The starting design is a nanobody directed at a bacterial ester cyclase. Every structure and binding outcome here is computed, reflecting a prediction's judgment of the interface rather than a measurement.

Target: MTNKELSRRIFDEIYSKGKVDLIPETHDEHVRLRDPSRDTILEGPESIRRYVESLRKGFPDFKMTAETQIAENDWVATQVLCHGTHKGTYMGMEPTKKNVNVRCLVFQRFRNNKVTEAEAMWDVLGLLYQLGLKPAEAIHDDMAATVPH

Starting nanobody: QVQLQESGGGLVQAGGSLRLSCATSTHLSDINNMAWFRQAPGKEREFVAVLNLVRGRTDYANSVKNRFTISRDNAKNTVYLQMNSLKPEDTAVYYCAALYFKLDPRIPGLYANWGQGTQVTVSS

Predicted complex (target, then binder):
């Protein structure tokens, strides 16, 4: 299985279908995943499992559609369209029922048929906007609606 | 659902101290920044203090710098705001808020997860 094929298997089976039990066989024990939208670097397969589970809890129909893939040496770079419907709590946000489409660029390094490191760059502000958050207007009544009736 | 609960507000004389608590229903390790905002009657909600829970860095509004200190207790999933040398101008409802993304923590609109607020009243 080529590195491109392994990469696509991760997007299709783990992220898009929720097969998190594949993570230990597809990711190195010391894997590091960087998501620049957060300060935390995800280390080890268990942190990857929680990352996937958090995504799919918020978006049960979450799908990563891999578009262009470029491979060189141990690296695979993939242009990915991420889409889903916000039906669960995600990162403190209560379900909005809105559909989202967010572009993501994913870099993955492979050794011995396992991911050893990855970085996923994606449009966090685009997500927040699609979910109805408006930074300049967050001080008014919409924020007050989180107060008990 | 992640819940934030403030406590520790009350009435205090000018020059006094209070400590606010913000307990979370999730581990602090799941949050990027925890911040305090405040809102006085008829005014916009304003930034008070923030703690980056991953890197440990703090930042404060100029009006509270050197008087307020934000801190954490990971075992209790709680963030604190120690408020010293209180002034009547500090009278407000104080809210804690959680930011899960690496975004500008001073902008209230980027926070989707807020507590209910606790009243702080500073008498002259």
């Amino acid at each position: 299985m080529t590195n491109k094929e392994l990469s696509r298997r991760i997007f299709d089976e783990i992220y898009s279908k929720g097969k998190v039990d594949l993570i230990p066989e597809t990711h190195d024990e010391h894997v590091r995943l960087r998501d620049p939208s957060r300060d935390t670097i995800l280390e080890g397969p268990e942190s990857i499992r929680r990352y996937v589970e958090s995504l799919r809890k918020g978006f049960p129909d979450f799908k990563m559609t891999a578009e262009t893939q470029i491979a060189e040496n141990d690296w695979v770079a993939t242009q990915v369209l991420c889409h889903g419907t916000h039906k669960g709590t995600y990162m403190g946000m209560e379900p909005t029922k809105k559909n989202v489409n967010v572009r993501c660029l994913v870099f993955q390094r492979f050794r011995n048929n396992k991911v050893t490191e990855a970085e996923a760059m994606w449009d966090v502000l685009g997500l927040l906007y699609q979910l109805g958050l408006k930074p300049a207007e967050a001080i008014h009544d919409d924020m007050a609606a989180t107060v008990p009736h | 659902q992640v819940q934030l609960q403030e406590s520790g507000g009350g009435l205090v004389q000018a020059g006094g101290s209070l400590r606010l608590s913000c307990a979370t229903s999730t581990h602090l390790s799941d949050i990027n920044n925890m911040a305090w905002f405040r809102q006085a009657p008829g005014k916009e909600r304003e930034f008070v203090a923030v703690l980056n829970l991953v890197r440990g860095r703090t930042d404060y509004a100029n009006s509270v710098k050197n008087r307020f200190t934000i801190s954490r207790d990971n075992a209790k999933n709680t963030v604190y705001l120690q408020m010293n040398s209180l002034k009547p101008e500090d009278t407000a409802v104080y809210y804690c808020a959680a930011l899960y993304f690496k975004l500008d923590p001073r902008i209230p609109g980027l926070y989707a997860n807020w507590g209910q607020g606790t009243q702080v009243t500073v008498s002259s």

Residues are numbered sequentially along each chain, not by an antibody scheme. The binder's CDR3 lies across a greasy surface: Y100 meets the target's M91 and G92, while F101 and L103 reach the helix carrying V124. Nearby, the target's loop residue D39 is surrounded by the binder's N32, N52, V54, R55 and K102. Each mutant is built on, and compared with, the best design so far, called the template.

## Position 103

The binder's L103 rests against the target's helical V124 and L125. How does L103->K fare against the template?

Result: It is predicted to fare far worse. The mutant cannot be placed reliably on the target. Lysine probably brings a charge to a hydrophobic surface that cannot compensate for the water it must shed.

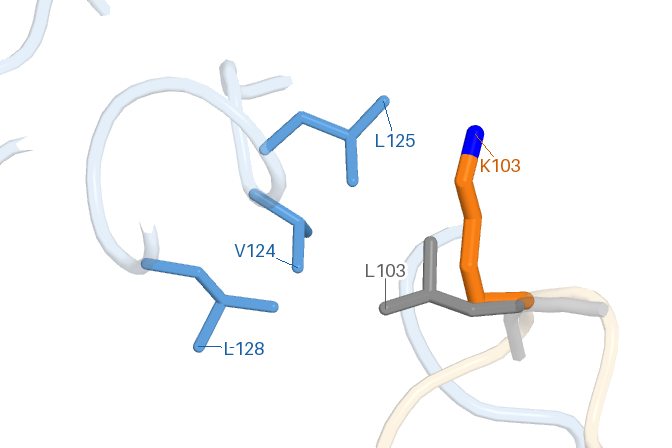
L103->K, laid onto the template's pose near V124, L125 and L128, with the old side chain gray, the new one orange and the target's residues blue. In every panel, a dashed line is a polar contact in that particular model; some don't hold up in repeat predictions, and the text doesn't count them.

## Positions 32 and 103

In CDR1, N32 hydrogen-bonds to the target's D39, including its backbone, while L103 touches the helix. Would N32->P/L103->T be a gain or a loss?

Result: A large predicted loss, with no dependable binding arrangement. Proline cannot donate hydrogen bonds, and threonine is shorter and more polar than leucine. Either could be responsible.

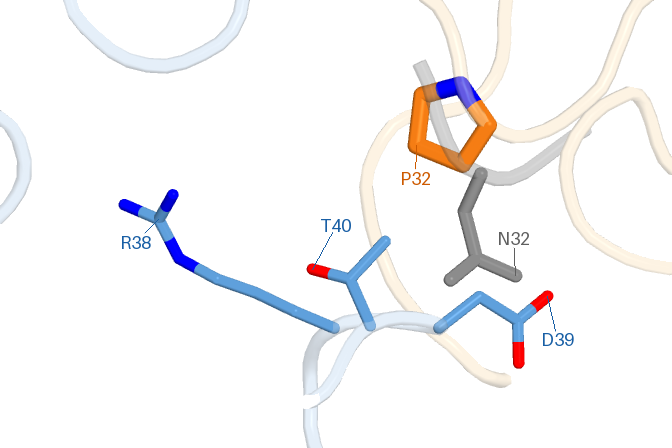
N32->P beside the target's R38, D39 and T40.

## Positions 101 and 109

In CDR3, F101 contacts the target's M91, M93, W122, V124 and L128, and G109 only grazes L133, K134 and P135. If we swap in F101->I/G109->I, does the binder hold on differently?

Result: Yes, its predicted hold is far weaker, and its placement becomes uncertain. Isoleucine may fail to fill the ring's space at 101, or may strain the loop where glycine sat.

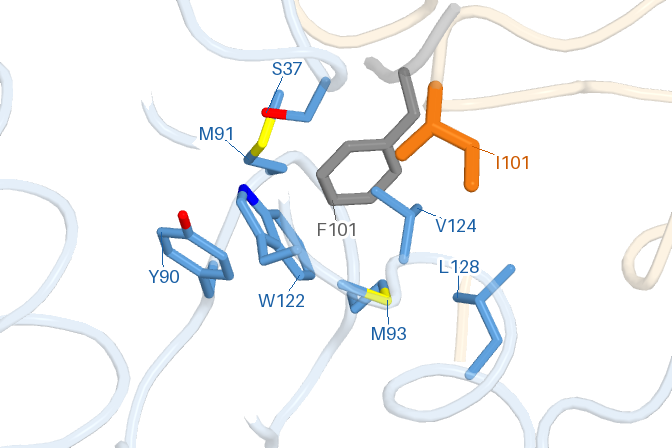
F101->I among the target's S37, Y90, M91, M93, W122, V124 and L128.

## Position 100

The binder's Y100 lies against the target's M91 and G92. How does Y100->F compare?

Result: It is predicted to bind better and becomes the template. The ring keeps the same partners, so shedding the hydroxyl may simply suit this nonpolar spot. Elsewhere, the binder's R55 and N113 gain hydrogen bonds to the backbones of D39 and G92, respectively, and F101 trades W122 for S37. N32 loses its bond to the D39 backbone, and K102 its salt bridge.

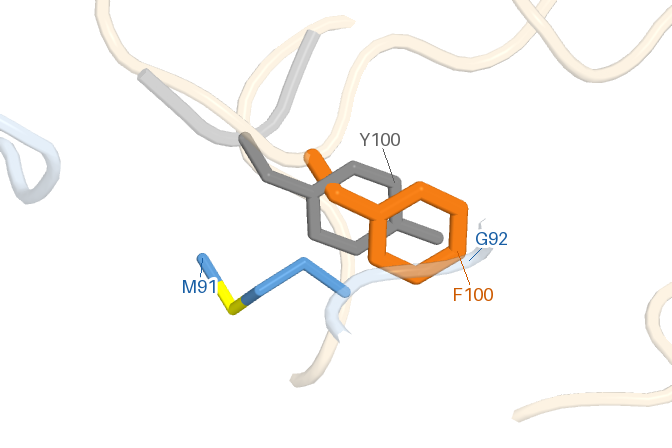
Y100->F beside the target's M91 and G92.

## Positions 32 and 109

The binder's N32 still hydrogen-bonds to D39, and G109 now brushes the target's L133 and A138. Is N32->R/G109->M a gain or a loss?

Result: A large loss is predicted, and no convincing complex emerges. Arginine complements aspartate in charge, but may be too long for the crowded space around D39. Methionine's share of the effect is unknown.

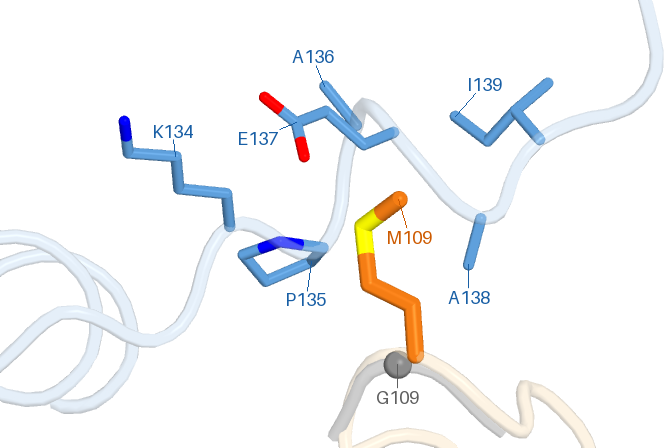
G109->M, laid onto the template's pose, beside the target's K134 through I139.

## Positions 53 and 109

L53, in CDR2, has no lasting contact with the target, and G109 skims L133 and A138. Does L53->V/G109->W change the binder's hold?

Result: Not really; predicted binding is about the same, so the template stays. V53 remains uninvolved, while W109 spreads over the target's L125, L133, K134 and P135. The binder's L110 loses P135, and bonds around D39 reshuffle. These changes may cancel out.

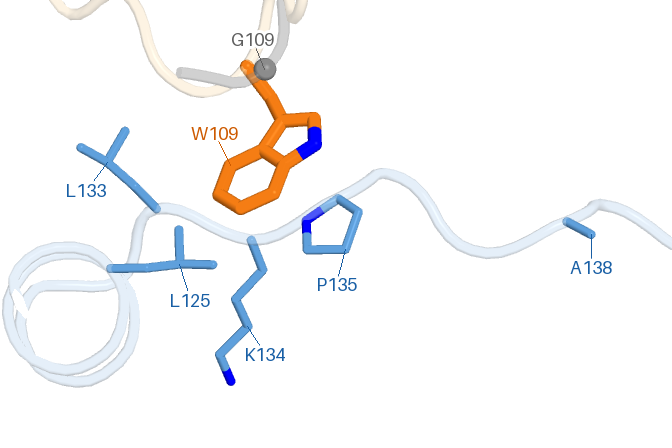
G109->W with the target's L125, L133, K134, P135 and A138.

## Positions 100 and 107

The binder's F100 covers M91 and G92, while I107, also in CDR3, lightly touches the target's P135. How does F100->Y/I107->W fare?

Result: Worse, by prediction. Y100 keeps the same partners, W107 reaches the target's M143, and F101 adds L127. Tyrosine has already proved less favorable at 100, so its return probably contributes, and tryptophan's own effect is unclear.

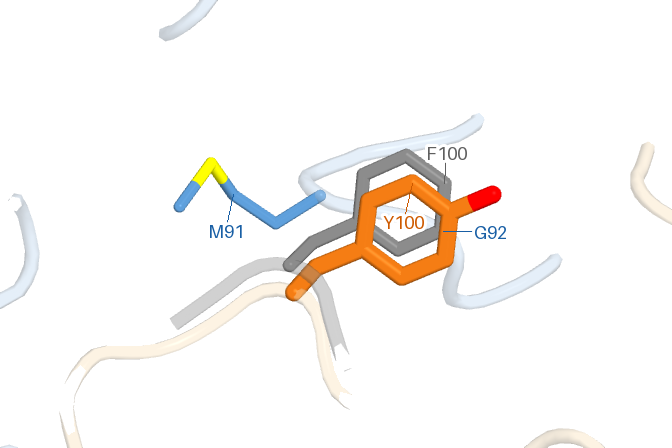
F100->Y beside the target's M91 and G92.

## Position 100

The binder's F100 offers a nonpolar ring to M91 and G92. Would F100->H be a gain or a loss?

Result: A predicted loss. Histidine touches M91 and hydrogen-bonds to its backbone, but leaves G92. The new bond apparently does not repay the exchange for a smaller, more polar ring.

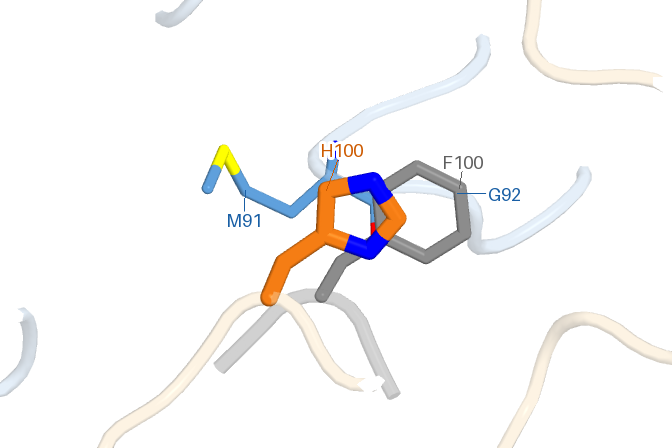
F100->H beside the target's M91 and G92.

## Positions 100 and 103

The binder's F100 sits on M91 and G92, and L103 now contacts V124, L125 and L128. With F100->L/L103->A, does the grip change?

Result: Yes, it is expected to weaken greatly, and the binder finds no reliable position. Both side chains stay nonpolar but shrink, so greasiness alone seems insufficient. We cannot apportion the loss between them.

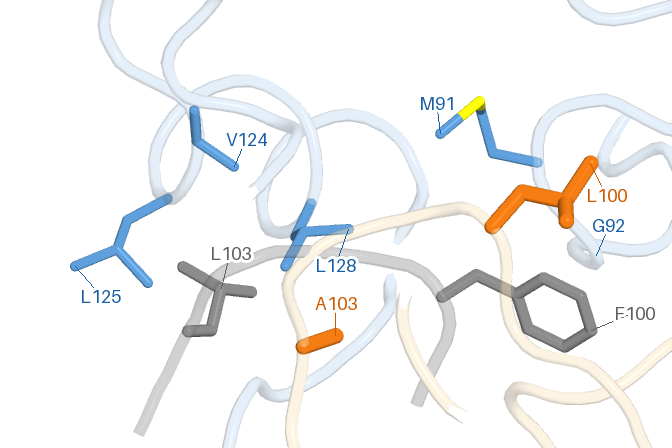
F100->L/L103->A with the target's M91, G92, V124, L125 and L128.

## Position 110

L110, in CDR3, leans on the target's P135. How does L110->M measure up?

Result: It is predicted to do worse. Methionine contacts the target's L125 instead of P135. Its flexible chain may fit less snugly, though the contacts alone do not explain the drop.

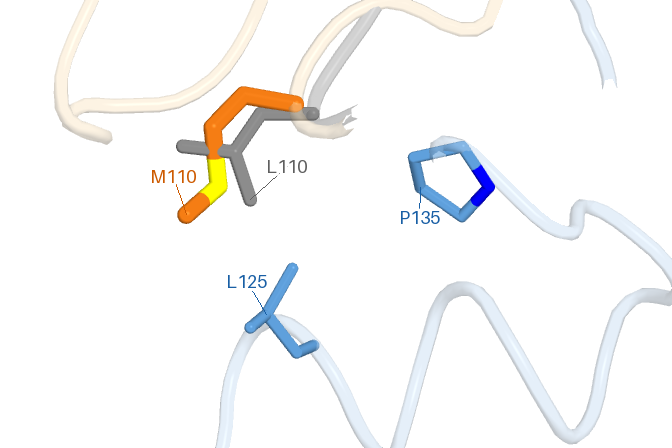
L110->M near the target's L125 and P135, with the old binder laid onto the new pose.

## Positions 55 and 110

In CDR2, R55 forms a salt bridge with the target's D39 and hydrogen-bonds to its backbone, while L110 meets P135. Is R55->A/L110->I a gain or a loss?

Result: A large predicted loss, and the binder shifts on the target. A55 makes no sustained contact, and I110 only grazes L128, L133 and P135. The binder's K102 regains its salt bridge to D39, evidently without rescuing the mutant. Losing arginine is a plausible cause, but neither mutation is isolated.

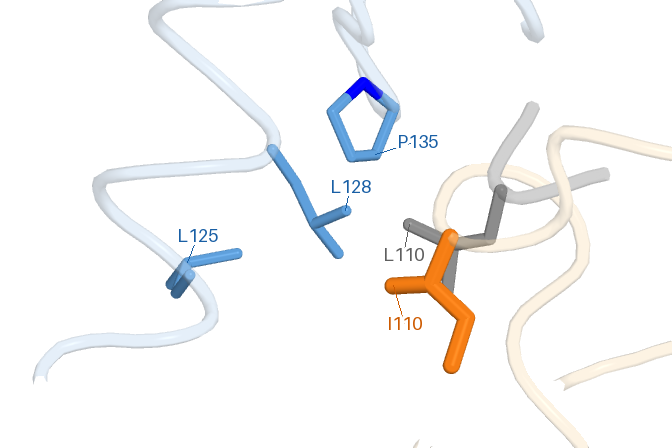
L110->I near the target's L125, L128 and P135.

## Positions 100 and 110

The binder's F100 and L110 make nonpolar contacts, the former with M91 and G92, the latter with P135. Does F100->Q/L110->H hold on any differently?

Result: Yes, far more weakly in the prediction, which cannot settle on a placement. Both replacements are polar and probably match these surfaces poorly, though their effects are inseparable.

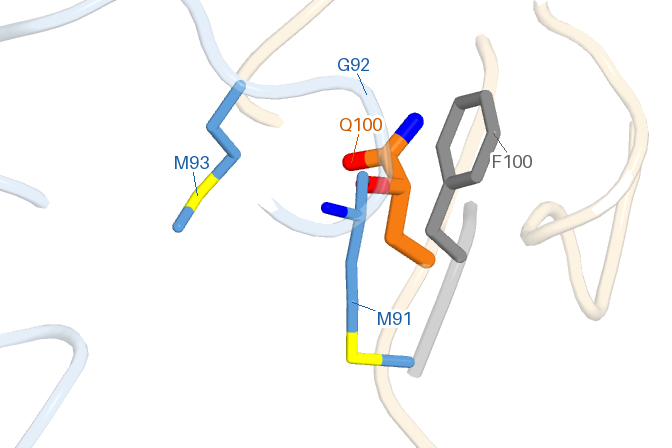
F100->Q near the target's M91, G92 and M93.

## Positions 108 and 109

In CDR3, P108 brushes the target's A138, and G109 brushes L133 and A138. How does P108->S/G109->W fare?

Result: It is predicted to fare better, and both mutations enter the template. S108 has no persistent contact, while W109 lies along the target's L133, K134 and P135, and L110 again loses P135. Tryptophan brought no net gain alongside V53. Perhaps removing proline lets the loop seat the ring better, but neither mutation has been tested alone.

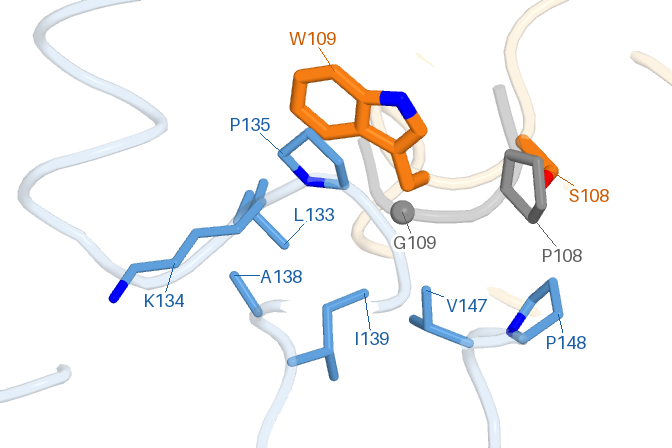
P108->S/G109->W near the target's L133, K134, P135, A138, I139, V147 and P148.

## Position 109

The binder's W109 covers the target's L133, K134 and P135. Would W109->E be a gain or a loss?

Result: The prediction is a large loss. Glutamate touches A136 instead and forms no salt bridge with K134. The binder's F101 and L103 also lose some partners, although N32 and K102 recover bonds to D39. This stretch seems to reward broad nonpolar cover more than an opposite charge.

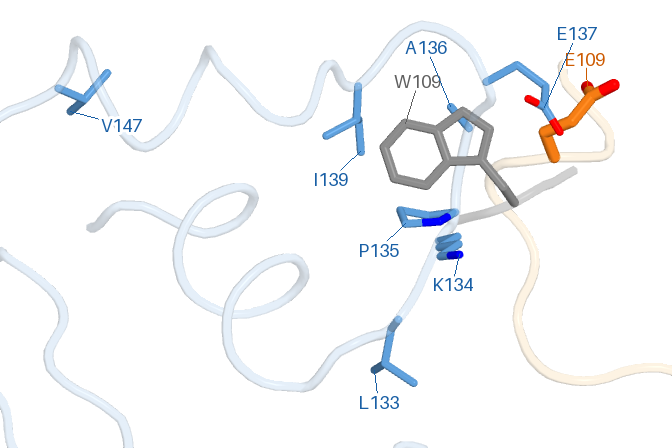
W109->E near the target's L133 through E137, I139 and V147.

## Position 103

The binder's L103 nestles against V124, L125 and L128. If we swap in L103->Y, does the hold change?

Result: Yes, it is predicted to weaken greatly. Tyrosine keeps only L125, which W109 now also touches. The flat, hydroxyl-bearing ring probably fits the helix less well than leucine's compact branches.

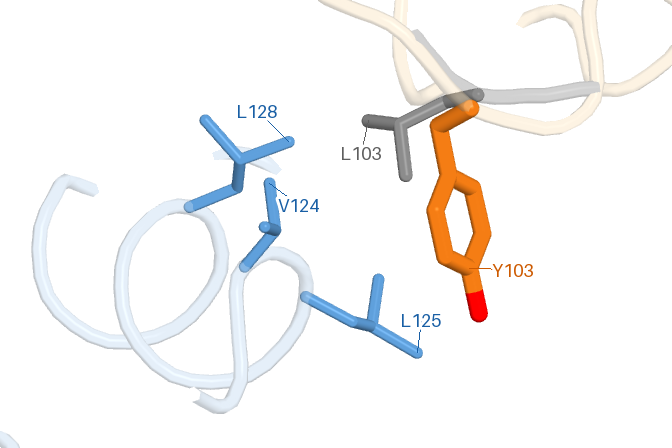
L103->Y beside the target's V124, L125 and L128.

## What this target wants

The best design carries Y100->F/P108->S/G109->W. It is predicted to bind far better than the start, with moderate confidence in the modelled interface.

Final nanobody: QVQLQESGGGLVQAGGSLRLSCATSTHLSDINNMAWFRQAPGKEREFVAVLNLVRGRTDYANSVKNRFTISRDNAKNTVYLQMNSLKPEDTAVYYCAALFFKLDPRISWLYANWGQGTQVTVSS

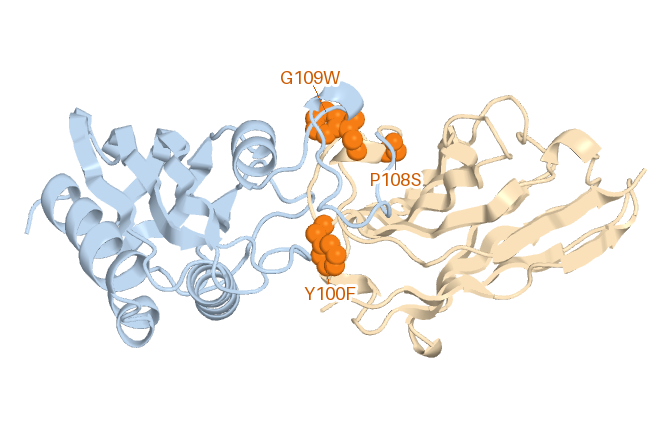
The final complex, with the target pale blue, the binder pale orange and the side chains that differ from the start as orange spheres.

The predictions favor well-fitted hydrophobic side chains in CDR3. Position 100 prefers phenylalanine over tyrosine or histidine against the target's M91 and G92. The binder's F101 spans the methionine-bearing loop and the helix, and L103 covers V124, L125 and L128. Tryptophan at 109, paired with serine at 108, suits the target's L133 through P135.

They also favor keeping the polar partners of the target's D39, namely the binder's N32, N52 and R55, along with K102, whose backbone bonds to S37. The evidence here is weaker, since N32 and R55 change only in double mutants, and N52 and K102 are untested.

The predictions argue against lysine or tyrosine at 103, glutamate at 109, methionine at 110 and, more tentatively, shrinking the central hydrophobic residues. An added hydrogen bond or salt bridge is no guarantee of better predicted binding when nonpolar contact is lost with it.